The target is a DUF1638 domain-containing protein from unclassified Lentisphaerota.

Target sequence: MRLKLICCEVMFREVSFLVANSPHICDAVFLPKGLHDLGVEKMRPRLQEQIDGIPEGSCDAILLGYGLCNNGIAGLTARHTKLVVPRAHDCITLFLGSRRKYREMFDANPGTYYRTSGWIERGDGENIDDMTISRKLGLQMKYDELVEKYGEDNARYVMETMGDMTANYDRVVFIKMGLDCEKSFEKLAEIDAKEKGLNFQKVDGSMVILRRLINGEWGDDFLVVHPGESIQASHDDGVVKVAK

Starting nanobody, numbered sequentially along the chain: EVQLQASGGGLVQAGGSLRLSCAASGRAFGLYIMAWFRQAPGKEREFVTAIGPSTDRTSYTDSVKGRFTISRDNAKNTVYLEMNSLKPEDTAVYYCATVSLFDIAYVRQASSADYWGQGTQVTVSS

Here is the predicted structure of the unmutated complex.
Amino acid sequence: MRLKLICCEVMFREVSFLVANSPHICDAVFLPKGLHDLGVEKMRPRLQEQIDGIPEGSCDAILLGYGLCNNGIAGLTARHTKLVVPRAHDCITLFLGSRRKYREMFDANPGTYYRTSGWIERGDGENIDDMTISRKLGLQMKYDELVEKYGEDNARYVMETMGDMTANYDRVVFIKMGLDCEKSFEKLAEIDAKEKGLNFQKVDGSMVILRRLINGEWGDDFLVVHPGESIQASHDDGVVKVAK
Amino acid sequence: EVQLQASGGGLVQAGGSLRLSCAASGRAFGLYIMAWFRQAPGKEREFVTAIGPSTDRTSYTDSVKGRFTISRDNAKNTVYLEMNSLKPEDTAVYYCATVSLFDIAYVRQASSADYWGQGTQVTVSS
Repeated sequence: MRLKLICCEVMFREVSFLVANSPHICDAVFLPKGLHDLGVEKMRPRLQEQIDGIPEGSCDAILLGYGLCNNGIAGLTARHTKLVVPRAHDCITLFLGSRRKYREMFDANPGTYYRTSGWIERGDGENIDDMTISRKLGLQMKYDELVEKYGEDNARYVMETMGDMTANYDRVVFIKMGLDCEKSFEKLAEIDAKEKGLNFQKVDGSMVILRRLINGEWGDDFLVVHPGESIQASHDDGVVKVAK
Repeated sequence: EVQLQASGGGLVQAGGSLRLSCAASGRAFGLYIMAWFRQAPGKEREFVTAIGPSTDRTSYTDSVKGRFTISRDNAKNTVYLEMNSLKPEDTAVYYCATVSLFDIAYVRQASSADYWGQGTQVTVSS
């Protein structure tokens, strides 16, 4: 197959390794890390522009190397070519290789900063909270915006409960992807955590989701969006669903 | 891996009170949001109330606010539902459930629950 992949630059090394080992022709486009910070109103148009720029008949599928990312991919529409998107809440899922593992780690300690080589390499070193659950839930947003996202009762419950539990983040977890280059970034993450008085831990990640995406192995962990259909948040274990 | 057993249901007259209990076995009870859902005959399961794992933060559906109180005892791995001023429309099978903090934004949806108890019948006669 010929595949077009649109993904975040923080996955450059992992994606490049997987593209080099794929049985398919996979042409990747890397978008800036800061795209997640623009919010839904600016993130979705930038992603849709990349999708719309791919000519009809030029590839067999368009792959999205993105999770739901605070609804940033909600409303993306397949034009002439099907979209394939992982059932992932955010990029932490993509680096860990498992929704279940992410949920277990979160439940054990919600006050965790996650780090990868890509986030450190593409970051300016100032933003330690780039991949936090508070960012995933949108707690930096105004209350009215949270009400729009979750409804009033849910927004209030989220702010009250998570505000208490994430008031003091106490650890940094570096996600190891098995690339030779990562040792220097792992050391930088450890030094930064120590300087900030945070506990430092390492966890083995997995490329399995990204590998299956790039290798065309689209099973139950992926959503296929056919021409004319759009992505919608499903608000359940499936993460995303088709909307028409 | 988490087993939930709800009890304390029964027949009660309108205006009466009941106390439901939900005993949990398995790992990490103190890490879950505990919730009560109910299902009236011919209807979908609906959210009643939830309580956070290490805080007193609660959520109630509007129809039970001021009448129902959820509490938890982490030492006994048990969650309680005190139901006062019961009405015939409270008649349902009551289910306890666990919800991951990961899914906290959707705690009011039955689809967010990881594990379910068998439920206990509450019948409120007029």

All structures and binding outcomes here are computed rather than measured.

## Mutant 1: positions 51 and 52

What happens with threonine in place of Ile51 and aspartate in place of Gly52, both in the binder's CDR2?

Prediction: Affinity decreases, and the starting design remains the running best. Originally, Ile51 grazes target Tyr157 and Gly52 makes a backbone hydrogen bond to it. The mutant cannot be placed reliably on the target. A charge may be hard to accommodate here, but either mutation could be responsible.

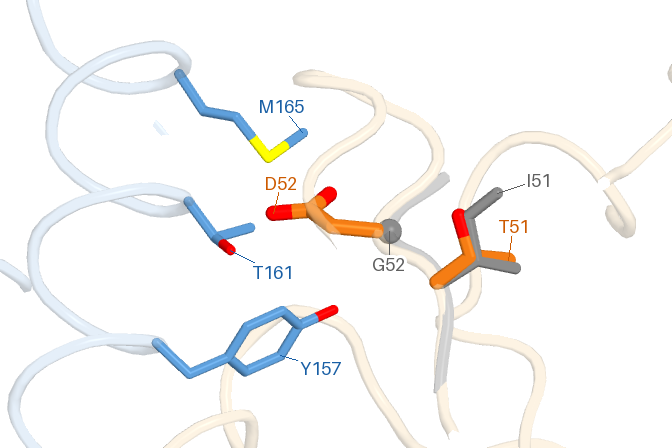
Asp52 and Thr51 laid onto the earlier pose near target Tyr157, Thr161 and Met165, with old side chains gray, new ones orange and target residues blue. Dashes in these pictures mark polar contacts in a single prediction; the text counts only contacts that most of the models share.

## Mutant 2: positions 52 and 102

How about serine in place of Gly52, with methionine in place of Phe102 in CDR3?

Prediction: This is a better predicted binder and becomes the running best. Ser52 keeps the backbone bond to target Tyr157 and also nestles against that residue and Thr161. Met102 inherits phenylalanine's contacts with target His89, Tyr102, Arg103 and Phe106. The gain could come from serine filling a small gap, methionine's flexible fit, or both.

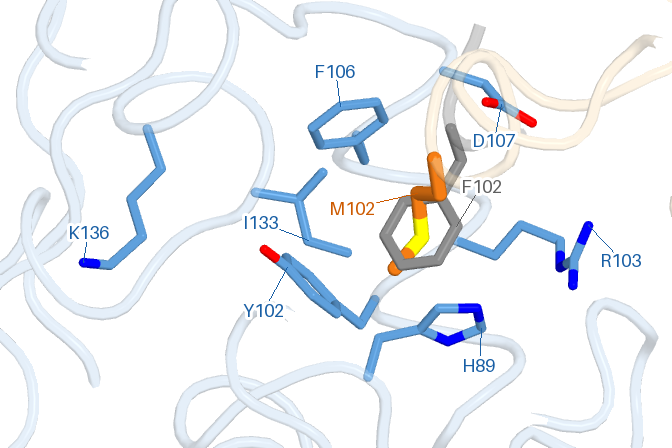
Methionine in place of Phe102, with target His89, Tyr102, Arg103 and Phe106.

## Mutant 3: position 100

What does tyrosine in place of Ser100 do in CDR3?

Prediction: The mutant scores below the running best. Ser100 rests against target Arg103 and hydrogen-bonds to Asp107, whereas tyrosine yields no dependable model of the complex. Its hydroxyl sits at the end of a large ring, probably too far out to take over serine's role.

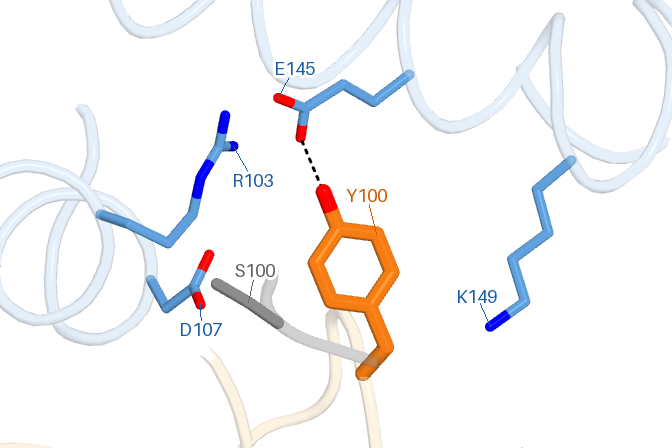
Tyrosine in place of Ser100, near target Arg103 and Asp107.

## Mutant 4: position 59

What follows from proline in place of Ser59 in CDR2?

Prediction: Affinity falls. Ser59 lies against target Tyr157, and with proline the binding pose is uncertain. Proline restricts the backbone and lacks an amide hydrogen, so it may distort this stretch of the nanobody.

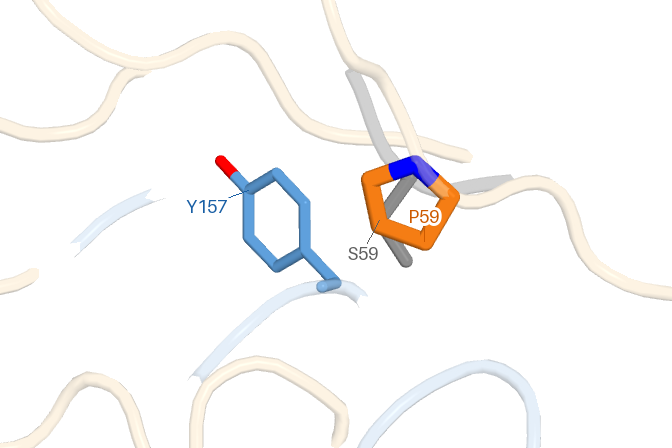
Proline in place of Ser59, beside target Tyr157.

## Mutant 5: position 31

How does asparagine in place of Leu31 fare in CDR1?

Prediction: It scores above the running best and is carried forward. Leucine contacts target Ala108, while asparagine meets neighbouring Asp107. A polar amide plausibly suits this acidic spot better than a greasy side chain, although no new hydrogen bond appears.

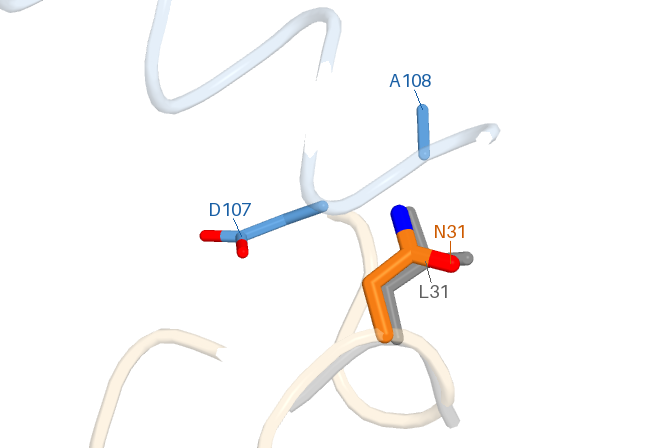
Asparagine in place of Leu31, with target Asp107 and Ala108.

## Mutant 6: positions 58 and 102

What about isoleucine in place of Thr58 in CDR2, plus valine in place of Met102?

Prediction: Affinity decreases sharply. Binder residue 58 only brushes target Tyr157, before and after. Val102 keeps target His89, Arg103 and Phe106 but loses Tyr102, suggesting it is too short for this pocket, though Ile58 may share the blame. New contacts from binder Ala105 and Gln109 do not compensate.

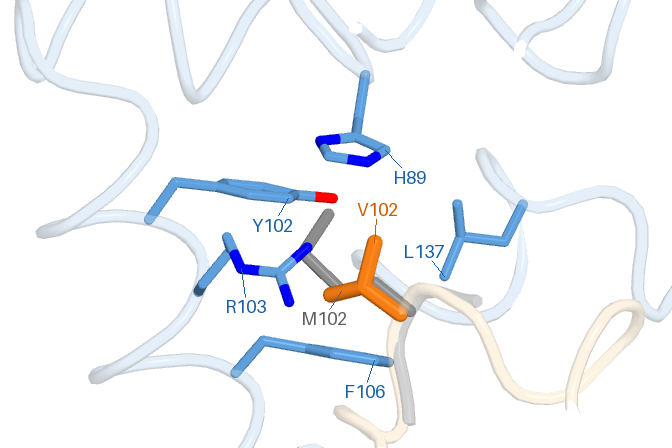
Valine in place of Met102, among target His89, Tyr102, Arg103 and Phe106.

## Mutant 7: position 114

What is the effect of asparagine in place of Asp114 in CDR3?

Prediction: Affinity is essentially unchanged, so the running best stays. The salt bridge to target Arg103 dwindles to a faint contact, while binder Asn31 picks up target Ala108. The bridge seems dispensable, perhaps because binder Asp103 also pairs with that arginine.

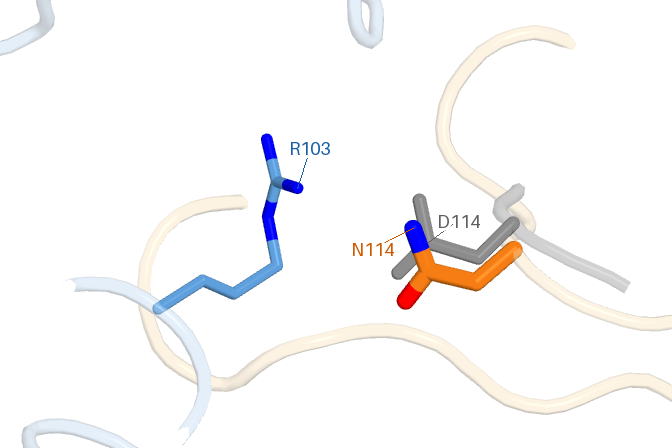
Asparagine in place of Asp114, beside target Arg103.

## Mutant 8: positions 55 and 106

What comes of valine in place of Thr55 in CDR2 and leucine in place of Tyr106 in CDR3?

Prediction: The pair makes a poorer predicted binder. Thr55 touches target Asp164, but valine finds no stable partner. Binder Tyr106 leans on target His235, while leucine only skims it and Tyr150. Each mutation removes a hydroxyl and loosens a contact, so either could account for the drop.

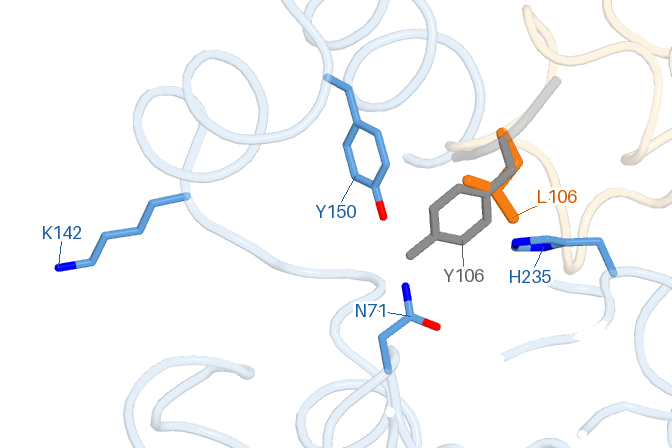
Leucine in place of Tyr106, near target Tyr150 and His235.

## Mutant 9: positions 57 and 105

What happens with phenylalanine in place of both Arg57 in CDR2 and Ala105 in CDR3?

Prediction: This mutant scores below the running best. Arg57 lies against target Tyr157 and forms salt bridges with Glu160 and Asp164. Phe57 still touches both acids but cannot bond to them that way. Phe105 reaches well beyond alanine's light contacts, settling against target Leu137, Leu139, Tyr150 and Val158. The lost polar pairing may outweigh this added burial, but neither mutation is tested alone.

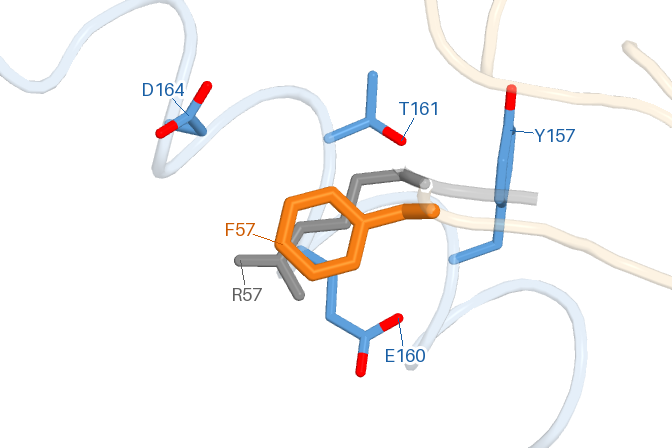
Phenylalanine in place of Arg57, with target Tyr157, Glu160 and Asp164.

## Mutant 10: positions 58 and 101

How does the binder respond to valine in place of both Thr58 and CDR3's Leu101?

Prediction: Its affinity goes down. Val58, like threonine, hardly reaches target Tyr157. Val101 retains leucine's contacts with target Phe106, Met162 and Met165, and the backbone hydrogen bond to Asp107. These contacts do not explain the decline.

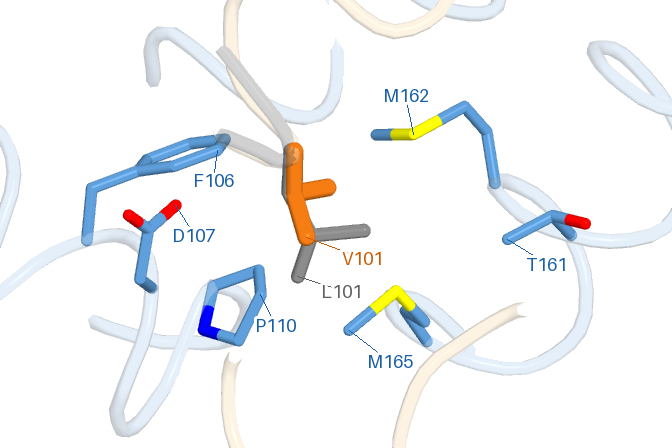
Valine in place of Leu101, near target Phe106, Asp107, Met162 and Met165.

## Mutant 11: position 100

What does asparagine in place of Ser100 do?

Prediction: The result is a much poorer predicted binder. Asn100 lies against target Arg103 and gives up serine's hydrogen bond to Asp107. Binder Leu101 also loses its backbone bond to Asp107, and framework Lys65 its salt bridge to target Asp153. Even a modestly larger side chain seems to shift the loop, and new bonds from binder Ala105 and Tyr106 do not make up for it.

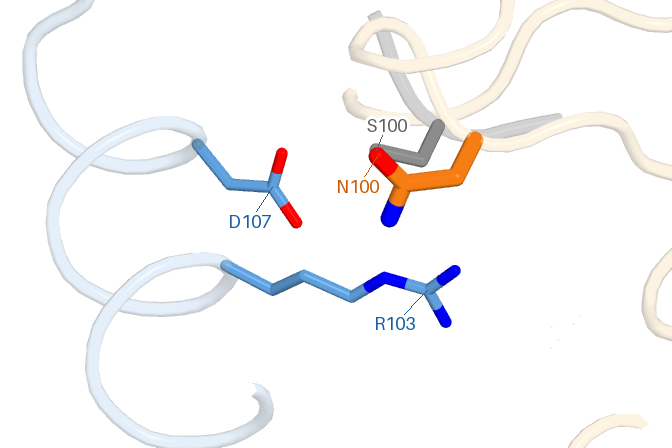
Asparagine in place of Ser100, with target Arg103 and Asp107.

## Mutant 12: positions 100 and 114

How about aspartate in place of Ser100, together with glutamate in place of Asp114?

Prediction: The mutant scores far below the running best. Asp100 gains a salt bridge to target Arg103, but binder residues 103 and 114 lose theirs, and Glu114 sits near the like-charged target Asp237. The bonds from binder residues 100 and 101 to target Asp107 vanish too. This echoes Mutant 11 and suggests that losing serine is costly, though Glu114 may add to the penalty.

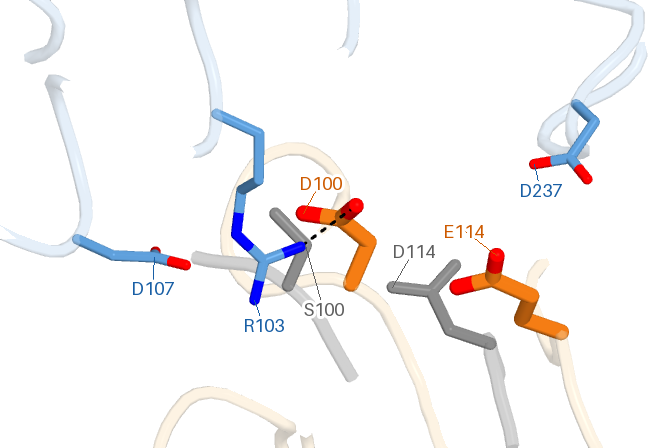
Aspartate in place of Ser100 and glutamate in place of Asp114, with target Arg103, Asp107 and Asp237.

## Mutant 13: positions 59 and 106

What results from proline in place of Ser59 combined with arginine in place of Tyr106?

Prediction: Affinity drops steeply. The original residues rest against target Tyr157 and His235, respectively, and the mutant has no trustworthy pose. Proline is already unfavorable alone in Mutant 4, so arginine's share is unclear.

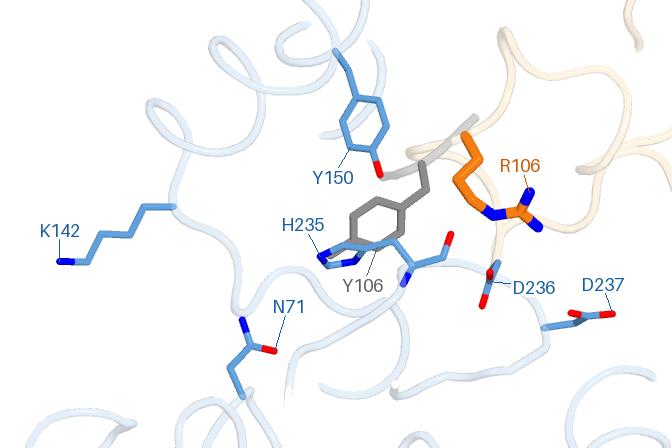
Arginine in place of Tyr106, near target Tyr150, His235, Asp236 and Asp237.

## Mutant 14: positions 32 and 102

What about valine in place of Tyr32 in CDR1 and leucine in place of Met102?

Prediction: Together they give a poorer predicted binder. Val32 makes firmer contact with target Asp107 than tyrosine does, but offers that acid no polar partner. Leu102 keeps target Tyr102, Arg103 and Phe106 while losing His89. Like valine, it may be unable to span the pocket, although the two mutations' effects cannot be separated.

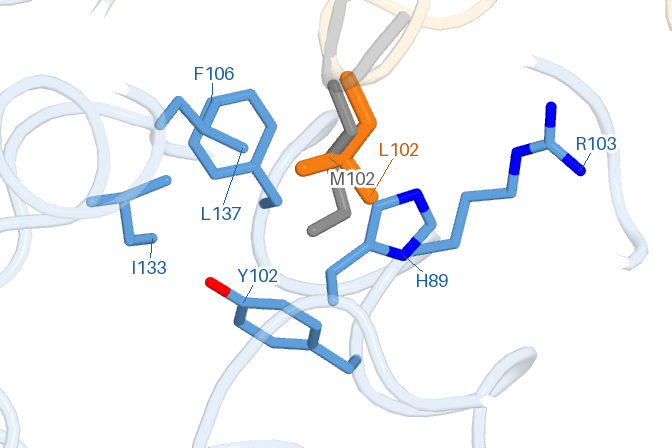
Leucine in place of Met102, among target His89, Tyr102, Arg103 and Phe106.

## Mutant 15: positions 57 and 104

What follows from histidine in place of Arg57 and leucine in place of CDR3's Ile104?

Prediction: Affinity increases, and both mutations join the running best. His57 stays against target Tyr157 and exchanges arginine's salt bridges for hydrogen bonds to Glu160 and Asp164. Set beside Phe57, this suggests that polar bonding matters more here than a full charge. Leu104 keeps target Tyr157, Val158 and Thr161 but loses Met162.

Elsewhere, binder Arg27 gains a salt bridge to target Glu104 and Ser59 a hydrogen bond to target Asp153, while Ser52 loses some contacts. Neither mutation can be credited alone.

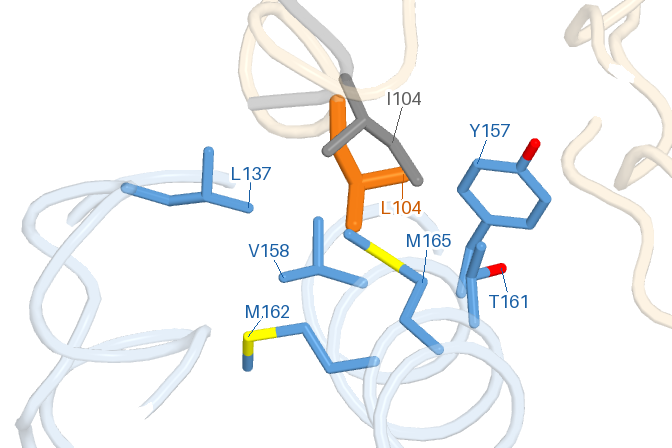
Leucine in place of Ile104, with target Tyr157, Val158, Thr161 and Met162.

## Mutant 16: position 103

What does threonine in place of Asp103 do in CDR3?

Prediction: It scores below the running best. The salt bridge to target Arg103 disappears, and threonine merely grazes target His235. Binder Arg27 also loses its bridge to target Glu104. Given Mutant 7, Asp103 appears to be the arginine's more important partner.

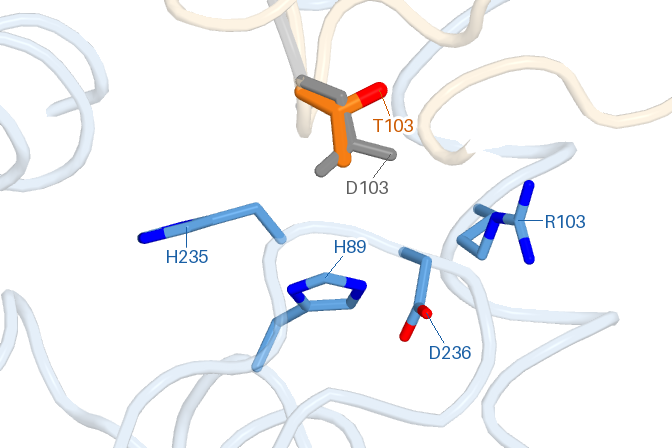
Threonine in place of Asp103, near target Arg103 and His235.

## What this target wants

The best design overall is Mutant 15, carrying Asn31, Ser52, His57, Met102 and Leu104. It is a far better predicted binder than the start, with moderate confidence in the modelled interface.

Final sequence: EVQLQASGGGLVQAGGSLRLSCAASGRAFGNYIMAWFRQAPGKEREFVTAISPSTDHTSYTDSVKGRFTISRDNAKNTVYLEMNSLKPEDTAVYYCATVSLMDLAYVRQASSADYWGQGTQVTVSS

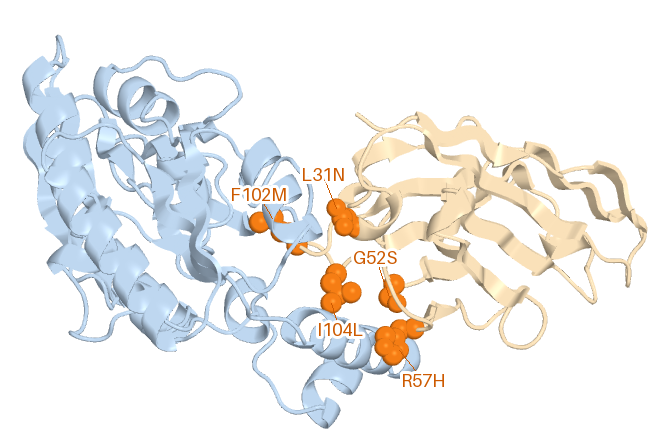
The final complex, with the target pale blue, the binder pale orange and side chains that differ from the start as orange spheres.

The predictions favor a CDR3 with polar anchors flanking hydrophobic residues. The best-supported anchors are the small Ser100, hydrogen-bonded to target Asp107, and the acidic Asp103, paired with target Arg103. Between them, Leu101 covers target Phe106 and Met165, and the long, flexible Met102 spans target His89, Tyr102, Arg103 and Phe106. Further along, aliphatic Leu104 meets target Tyr157, Val158 and Thr161, and aromatic Tyr106 engages target Tyr150 and His235.

Outside CDR3, the models prefer polar asparagine at binder position 31. Paired mutations also point to a small, uncharged residue at 52 and a hydrogen-bond donor at 57, facing target Glu160 and Asp164.

The predictions argue against enlarging the binder's Ser100, removing the charge at 103 or putting proline at 59, and more tentatively against branched aliphatic residues at 102. The charge at 114 appears optional, and extra contacts elsewhere do not rescue the mutants that lose an anchor.